# An antibody Fv against a cytochrome b5 heme-binding domain

Target, a cytochrome b5 heme-binding domain-containing protein from Actinomycetes: MGYTMDQVKANNTSASCWTVIDNNVYNLTNWISSHPGGAGAIRSLCGVDGTSSFKAQHANQSNPASRLSSYLLGPLSR

Starting Fv, numbered sequentially along each chain: VH: EVQLQQSGPELVKPGASVKISCKASGYTFTNSFMNWVKQSPEKSLEWIGEMHPYVGITTYNQNFKAKATLTVDQSSSTAYMQLKSLTSEDSAVYYCARRLVPPPPNEEQIMDVWGTGTTVTVSS VL: DIQMTQSPASLSASVGATVTITCRTSENIYNKLAWYQQRQGKSPQLLVYAASKLADGVPSRFSGSGSGTQYSLKINSLQSEDVARYYCQHILFPPFTFGGGTQLEIK

Predicted structure:
Amino acid sequence: MGYTMDQVKANNTSASCWTVIDNNVYNLTNWISSHPGGAGAIRSLCGVDGTSSFKAQHANQSNPASRLSSYLLGPLSR
Amino acid sequence: EVQLQQSGPELVKPGASVKISCKASGYTFTNSFMNWVKQSPEKSLEWIGEMHPYVGITTYNQNFKAKATLTVDQSSSTAYMQLKSLTSEDSAVYYCARRLVPPPPNEEQIMDVWGTGTTVTVSS
Amino acid sequence: DIQMTQSPASLSASVGATVTITCRTSENIYNKLAWYQQRQGKSPQLLVYAASKLADGVPSRFSGSGSGTQYSLKINSLQSEDVARYYCQHILFPPFTFGGGTQLEIK
Repeated sequence: MGYTMDQVKANNTSASCWTVIDNNVYNLTNWISSHPGGAGAIRSLCGVDGTSSFKAQHANQSNPASRLSSYLLGPLSR
Repeated sequence: EVQLQQSGPELVKPGASVKISCKASGYTFTNSFMNWVKQSPEKSLEWIGEMHPYVGITTYNQNFKAKATLTVDQSSSTAYMQLKSLTSEDSAVYYCARRLVPPPPNEEQIMDVWGTGTTVTVSS
Repeated sequence: DIQMTQSPASLSASVGATVTITCRTSENIYNKLAWYQQRQGKSPQLLVYAASKLADGVPSRFSGSGSGTQYSLKINSLQSEDVARYYCQHILFPPFTFGGGTQLEIK
């Protein structure tokens, strides 16, 4: 059904980068590889609940949030 | 067999609204995005937007934000698109199409199954 | 938004010929490109994904190639059932835009 926080924590590197945003699990690995110049902030999200950090990094930008659908894995299971 | 069955043709007046349905069968409706695409009479294709049926994430093409509203009914495995304030420029064939979200490690996303199409004709 | 420029807009070729349709993109799409076939009165059907991978059931006379900002669909040994309209689409990130389409006819 969904993905667990333990699975997210296991994917905590640039080579396999998962995060949680608003209770949804995302695989950001391809975001990092496709946008290497801007990837530093995204790397900080790997393996953690990145909700507040993602929103702070993109507070005045709508385009990064719309890109998240391309990286959705599924809901966080608790 | 995976199928996306759309509602029948609509003949409507300018200014009205229409709600198009797309009923999914043969797969788990909640595991994939449902996309909507407009095909004009000139045969151009425009991506309208998509919605994840379980998670609820919805993304619109900016050009359609004021025109289209996407919803789902999980219990009937049916996606809907409402088009409002119709004009003759909205006359088109509208398709739903699923976009697969493959489980890791597969990362290749595809829009592999398209609906039967719904013709909307807006006439005075 | 990523602009998709598809050429030619139409083409006519004989049965048995080889034809090529080109799709150019306004920025790198990292092989996140699909090709679709739409026969008259039918819904589009996926032919190629990830720039070069054939969808299930697609004849091997179809092939995709390219990278970066330039991609091609090639049809070898053209058959009469290949009369259709063909589209490219990127699926890198929304909006997932389409090329303008290519109408293929048999002469």

All structures and binding effects were predicted by computer, not measured.

## The CDR3 loops and CDR-H2

The first mutant combined H:valine 101 to leucine with L:leucine 92 to methionine, and its predicted affinity fell below that of the starting design. (H: and L: mark the heavy and light chains; unprefixed residues are the target's.) H:Val101 in CDR-H3 had rested against Leu73, while the backbone of L:Leu92 in CDR-L3 had hydrogen-bonded to Ser70. The mutant could not be placed reliably on the target, so its contacts offered no explanation, and neither substitution could be blamed alone.

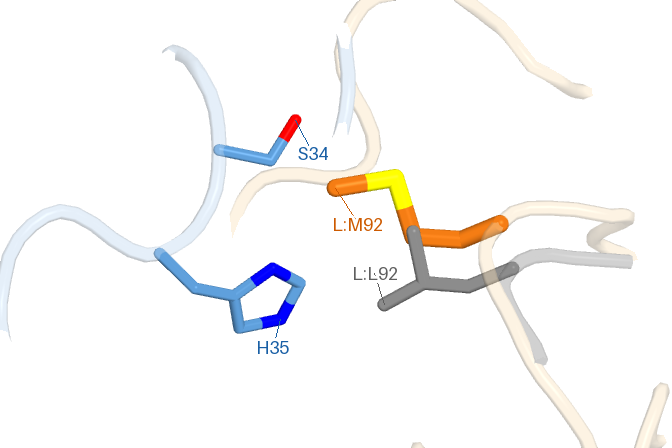
L:leucine 92 to methionine near target Ser34 and His35, with the old side chain gray, the new one orange and target residues blue. Here and below, any dashes link polar atoms that lie close in one sampled model; the text follows the consensus of the predictions, so the two can differ.

With H:tyrosine 54 to tryptophan, the binder was likely looser than the current lead, still the starting design. H:Tyr54 in CDR-H2 had lain against Pro75. Aromatic rings generally stack well on proline, but here the larger indole gave no dependable model of the complex, leaving the cause unclear.

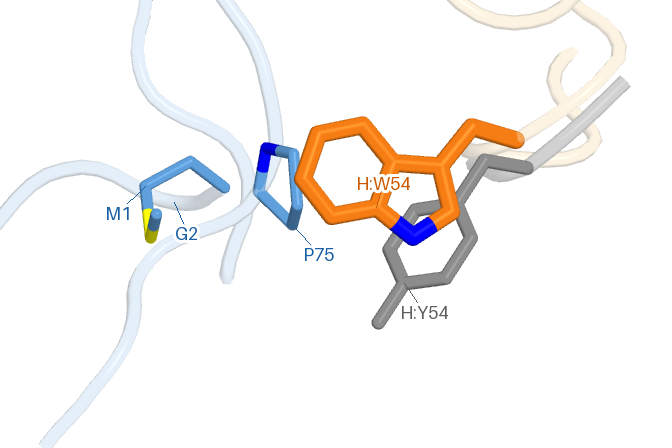
H:tyrosine 54 to tryptophan near target Met1, Gly2 and Pro75.

In the mutant pairing H:isoleucine 57 to phenylalanine with L:leucine 92 to threonine, the predicted interaction was weakened. H:Ile57 had been part of a cluster of binder side chains around Leu72, and the binding mode now became uncertain. A rigid ring may have crowded that cluster, although the change at L:92 could equally have been responsible.

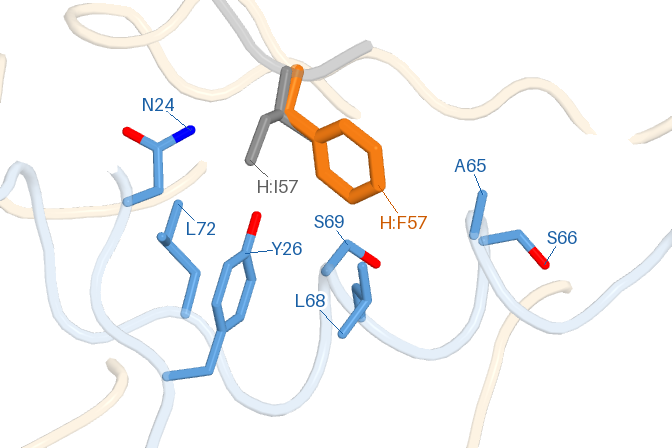
H:isoleucine 57 to phenylalanine among target Asn24, Tyr26, Ala65, Ser66, Leu68, Ser69 and Leu72.

The binder bearing H:valine 101 to threonine was predicted to engage the target more tightly than the current lead. Threonine keeps valine's branched shape but replaces a methyl group with a hydroxyl. The packing on Leu73 gave way to a glancing contact with Leu72, and H:Glu107 lost a hydrogen bond to Asn30, so the contacts did not explain the gain. Perhaps the polar group suited the loop's conformation or its exposure to water. This mutant became the current lead.

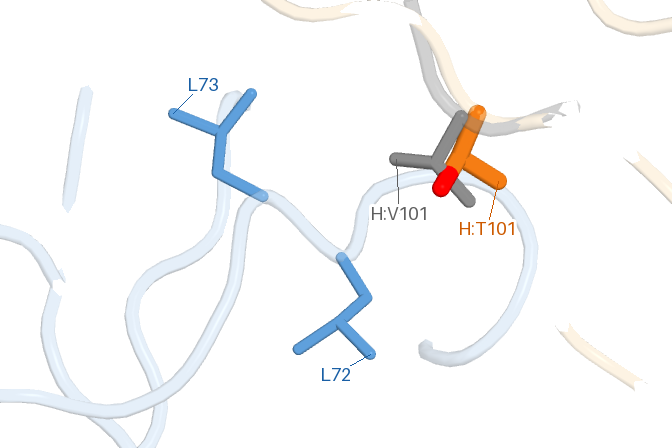
H:valine 101 to threonine beside target Leu72 and Leu73.

Next came H:isoleucine 57 to valine together with H:proline 103 to threonine, and predicted affinity increased. H:Ile57 had touched Tyr26 and Leu72, whereas the shorter valine touched Ser69 and Leu72. H:Pro103 had only grazed Tyr3, and threonine there grazed Leu73 as well.

The neighbors also shifted. H:Val55 reached Gly74, H:Thr59 traded packing on Ser66 for a hydrogen bond to Ser69, and H:Arg99 bonded to the Ser70 backbone, while H:Phe33 and H:Glu50 let go of Ser69. A smaller side chain or a less rigid CDR-H3 may have let the Fv settle differently, but the two effects could not be separated. Both substitutions were carried forward.

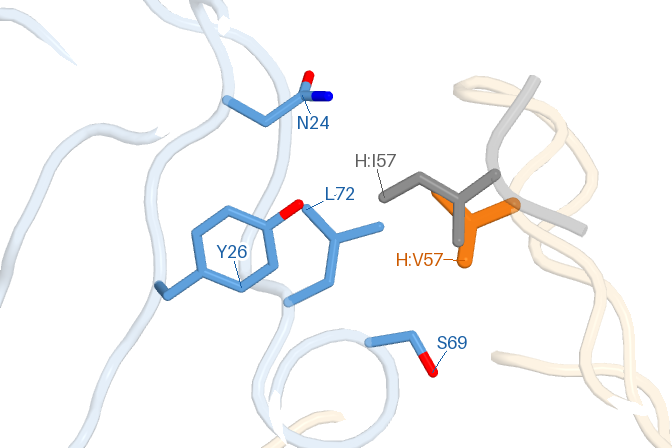
H:isoleucine 57 to valine near target Asn24, Tyr26, Ser69 and Leu72.

## Contacts with Arg67, Ser34 and Pro36

L:phenylalanine 93 to leucine left the binder likely far looser than the current lead. L:Phe93 in CDR-L3 had packed against Arg67, on a target helix, and with leucine no trustworthy arrangement emerged. An aromatic face can support both the aliphatic stem and the charged tip of arginine, so hydrophobicity alone was probably insufficient here.

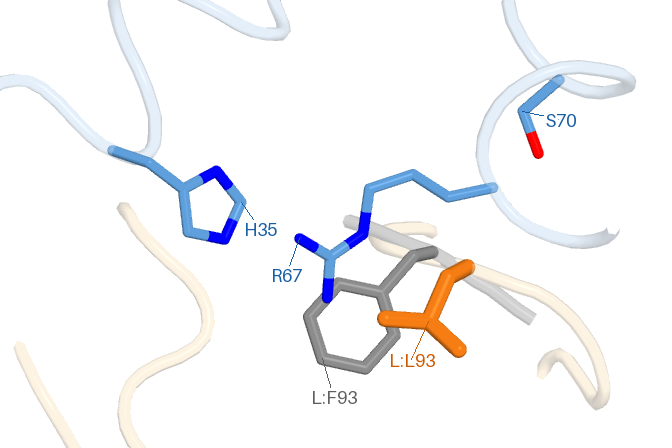
L:phenylalanine 93 to leucine near target His35, Arg67 and Ser70.

In the L:tyrosine 30 to aspartate mutant, the modelled interaction was greatly weakened. L:Tyr30 in CDR-L1 had covered Ser34 and Pro36 and hydrogen-bonded to the Ser34 backbone. Aspartate still touched and bonded to Ser34 but did not reach Pro36. Farther away, H:Arg99 and H:Gln109 lost their bonds to the Ser70 backbone and H:Pro102 left Asn27, despite some new heavy-chain contacts with Ser69 and Ser70. A negative charge may have been unwelcome at this helix end, where exposed backbone carbonyls tend to repel it.

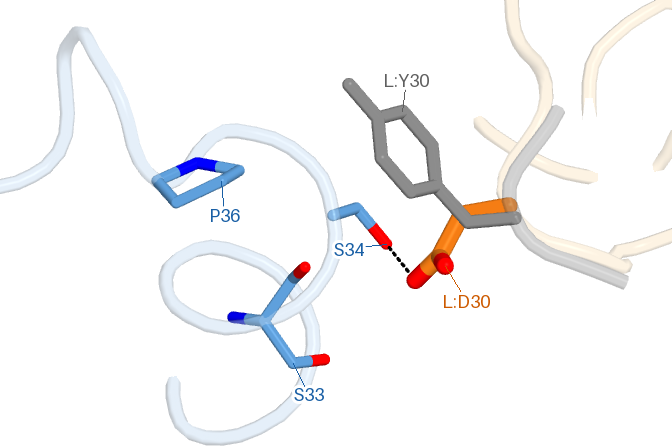
L:tyrosine 30 to aspartate beside target Ser33, Ser34 and Pro36.

The binder with L:phenylalanine 93 to arginine was expected to engage the target much less tightly than the current lead. The substitution removed the ring lying on Arg67 and presumably brought two positive charges together, although the model was too uncertain to show this. Since uncharged leucine had also fared badly, loss of the ring was the simplest shared explanation.

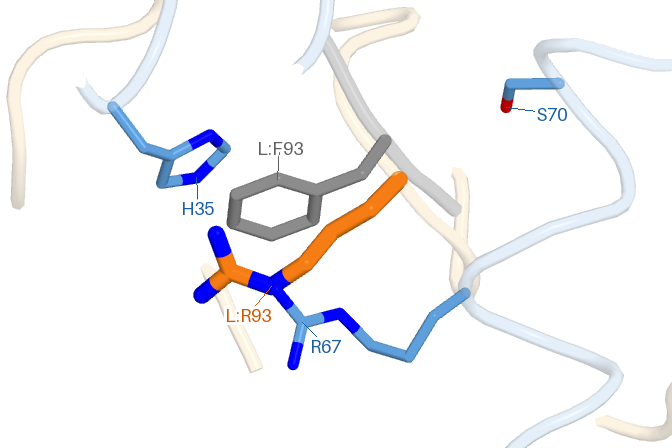
L:phenylalanine 93 to arginine near target His35, Arg67 and Ser70.

Combining H:tyrosine 54 to asparagine with L:tyrosine 30 to glycine sharply decreased predicted affinity. In the current lead, H:Tyr54 lay on Met1 and Pro75, and L:Tyr30 on Ser34 and Pro36. The mutant had no well-defined placement. Stripping aromatic surface from two separate patches plausibly cost too much, but each substitution's share remained unknown.

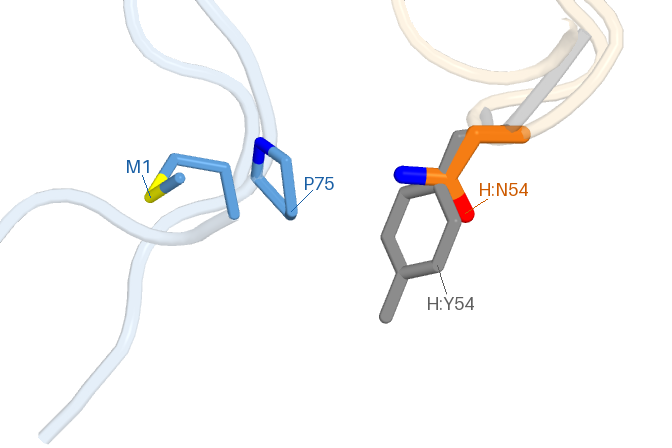
H:tyrosine 54 to asparagine near target Met1 and Pro75.

## The heavy chain along Ser69 to Pro75

With H:histidine 52 to leucine and H:glutamine 109 to isoleucine, the binder was likely far looser than the current lead. H:His52 had packed on Leu72, while H:Gln109 had bonded to the Ser70 backbone and leaned on Tyr71. No reliable complex was obtained. Neither aliphatic side chain can form a hydrogen bond, so one possibility was that polar target groups were left without partners.

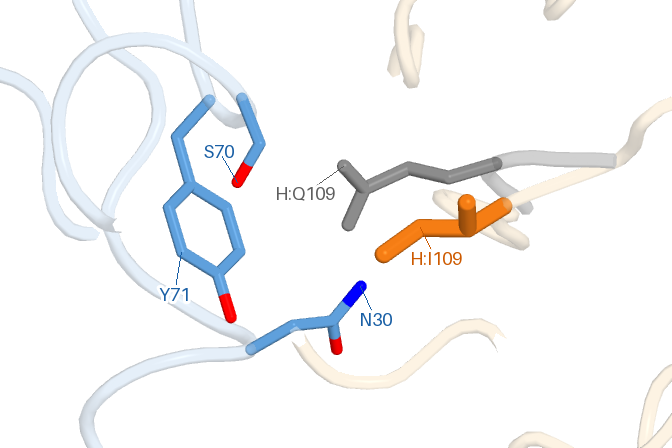
H:glutamine 109 to isoleucine, laid onto the earlier design's pose, with target Asn30, Ser70 and Tyr71.

In the mutant carrying H:phenylalanine 33 to serine and H:arginine 99 to leucine, the predicted interaction was again greatly weakened. H:Phe33 in CDR-H1 had packed on Ser70 and Leu72, and H:Arg99 had both touched Ser70 and bonded to its backbone. The mutant's position on the target was unresolved. It lacked both a ring and a hydrogen-bond donor at the same spot, and either loss might have mattered.

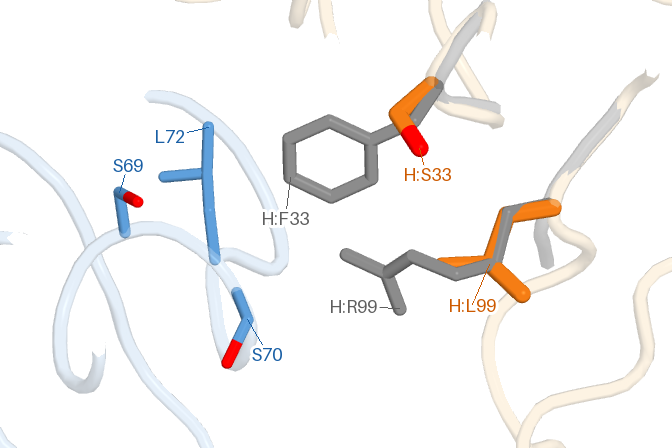
H:phenylalanine 33 to serine and H:arginine 99 to leucine, laid onto the earlier design's pose, with target Ser69, Ser70 and Leu72.

The binder bearing H:tyrosine 54 to tryptophan, this time built on the current lead, was predicted to engage the target far more tightly. Tyrosine had touched Met1 and Pro75, whereas the indole spread over Met1, Gly2, Tyr3, Gly74 and Pro75, bridging the target's N-terminus and its last strand. Glycines leave the backbone accessible, which probably suited a broad, flat ring. H:His52 gained a hydrogen bond to the Leu73 backbone, H:Gln109 gained one to Asn30, and L:Pro94 met Ser66, although H:Thr59 lost its bond to Ser69.

The same substitution had been unfavorable in the starting design. Its value therefore appeared to depend on one or more of the intervening changes at H:57, H:101 and H:103, which may have repositioned CDR-H2. This mutant became the current lead.

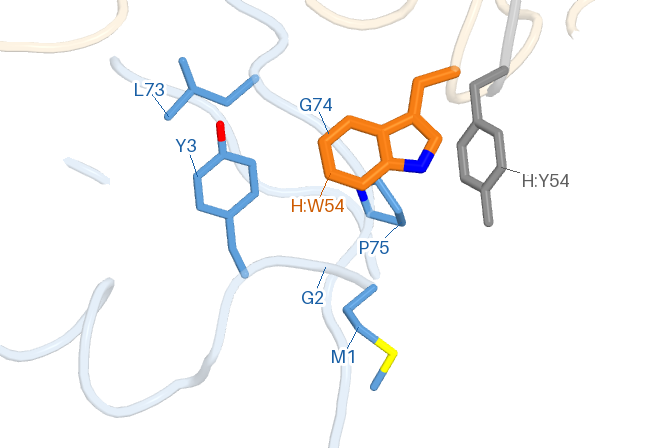
H:tyrosine 54 to tryptophan with target Met1, Gly2, Tyr3, Leu73, Gly74 and Pro75.

H:phenylalanine 33 to valine strongly decreased predicted affinity. The ring had spanned Ser69, Ser70 and Leu72, but valine made no consistent contact with the target. The bonds from H:His52 to Leu73 and from H:Gln109 to Asn30 disappeared too, as did the packing of H:Pro102 on Asn27. Valine was apparently too short, and the ring may have helped hold the neighboring loops in place.

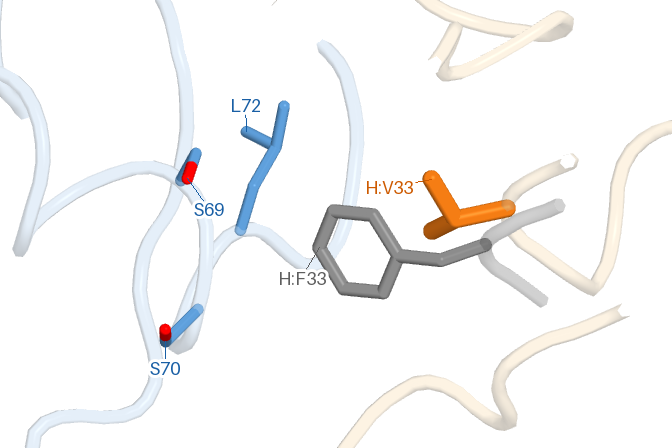
H:phenylalanine 33 to valine near target Ser69, Ser70 and Leu72.

## The Ser34 edge and the Leu72 patch

With L:tyrosine 30 to serine, the binder was likely on par with the current lead, in which L:Tyr30 packed on Ser34 and Pro36 without a hydrogen bond. Serine gave up Pro36 but still touched Ser34 and bonded to its backbone. That bond may have offset the lost packing, and a ring was evidently not essential here. The lead kept its tyrosine.

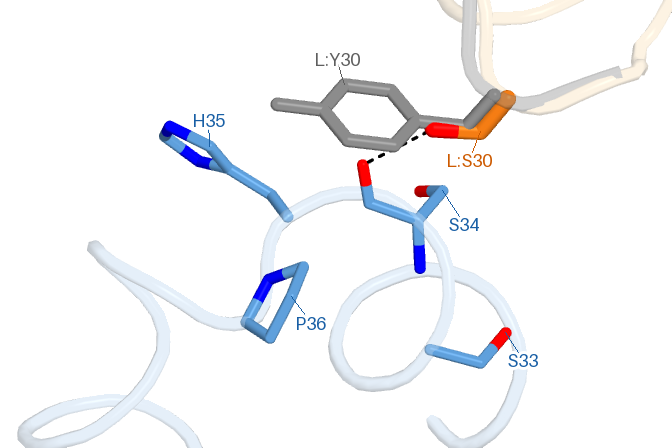
L:tyrosine 30 to serine beside target Ser33, Ser34, His35 and Pro36.

In the H:valine 55 to tyrosine mutant, the computed interaction was much weaker. H:Val55 had nestled among Asn24, Leu72 and Gly74, and with tyrosine no credible binding mode was found. The space probably fitted only a compact side chain, especially with H:Trp54 next door.

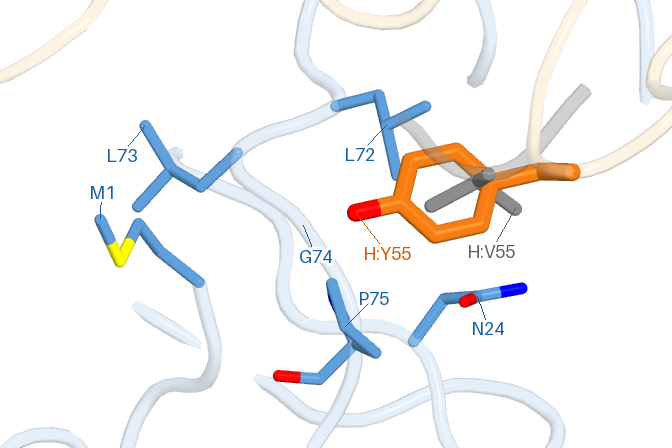
H:valine 55 to tyrosine among target Met1, Asn24, Leu72, Leu73, Gly74 and Pro75.

The binder bearing H:phenylalanine 33 to histidine was predicted to engage the target less tightly than the current lead. Histidine exchanged the packing on Ser69, Ser70 and Leu72 for a hydrogen bond to the Ser69 backbone. L:Lys32 gained packing and a bond with Asn30, but H:Pro102 lost its packing on Asn27, Tyr71 and Leu73. The penalty was milder than with valine, suggesting that a flat ring helped and that a larger, nonpolar one fitted best.

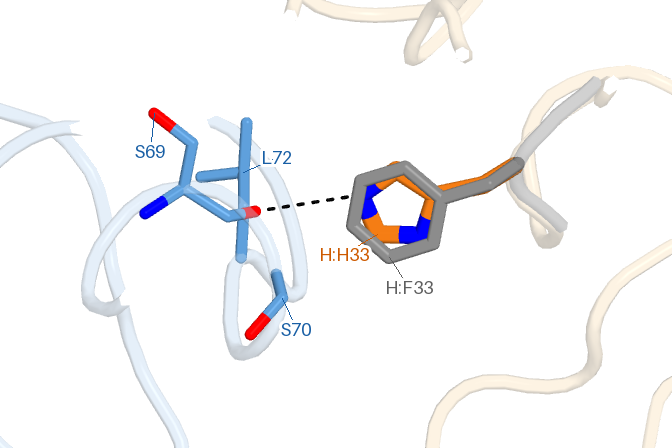
H:phenylalanine 33 to histidine near target Ser69, Ser70 and Leu72.

L:tyrosine 30 to arginine decreased predicted affinity. Like serine, arginine touched Ser34, bonded to its backbone and gave up Pro36, but L:Pro94 also lost contact with Ser66. The local contacts thus did little to distinguish the two. Because aspartate had also been unfavorable, this edge may have preferred a neutral side chain to either charge.

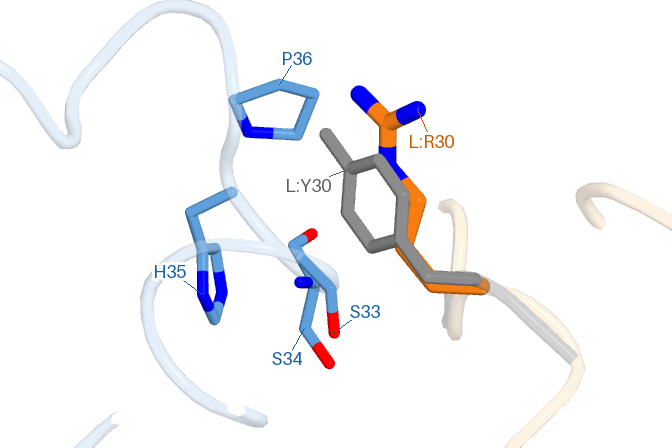
L:tyrosine 30 to arginine beside target Ser33, Ser34, His35 and Pro36.

## What the target asked of a binder

The best design carried H:tyrosine 54 to tryptophan, H:isoleucine 57 to valine, H:valine 101 to threonine and H:proline 103 to threonine. It was predicted to bind far better than the starting Fv, with a confidently modelled interface.

Final Fv: VH: EVQLQQSGPELVKPGASVKISCKASGYTFTNSFMNWVKQSPEKSLEWIGEMHPWVGVTTYNQNFKAKATLTVDQSSSTAYMQLKSLTSEDSAVYYCARRLTPTPPNEEQIMDVWGTGTTVTVSS VL: DIQMTQSPASLSASVGATVTITCRTSENIYNKLAWYQQRQGKSPQLLVYAASKLADGVPSRFSGSGSGTQYSLKINSLQSEDVARYYCQHILFPPFTFGGGTQLEIK

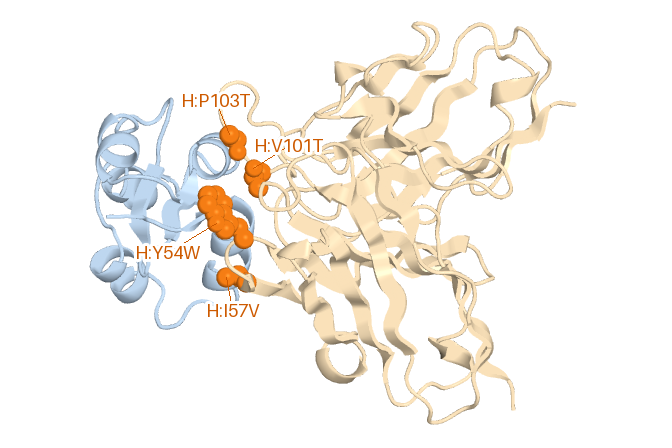
The whole final complex, with the target pale blue, the binder pale orange and side chains that differ from the start as orange spheres.

The predictions favored a close fit around Leu72, with phenylalanine at H:33, compact valines at H:55 and H:57, and H:His52 bonding to the adjacent Leu73 backbone. They favored tryptophan at H:54 across the N-terminus and Pro75, though only once the other heavy-chain substitutions were present, and phenylalanine at L:93 against Arg67.

In CDR-H3, the best model used H:Arg99 and H:Gln109 to bond to the Ser70 backbone, and H:Glu107 and H:Gln109 to bond in the Asn27 and Asn30 region. H:Pro102 packed on Asn27, Tyr71 and Leu73, and H:Pro104 on Trp18, though these positions were never varied individually. Threonine was favored at H:101, and at H:103 as part of a pair. At L:30, neutral tyrosine and serine served about equally.

The predictions argued against charge at L:30, bulk at H:55, and smaller or more polar replacements for the rings at H:33 and L:93. With less certainty, because they came from double mutants, they also discouraged a ring at H:57 and aliphatic side chains in place of the hydrogen-bond donors at H:52, H:99 and H:109.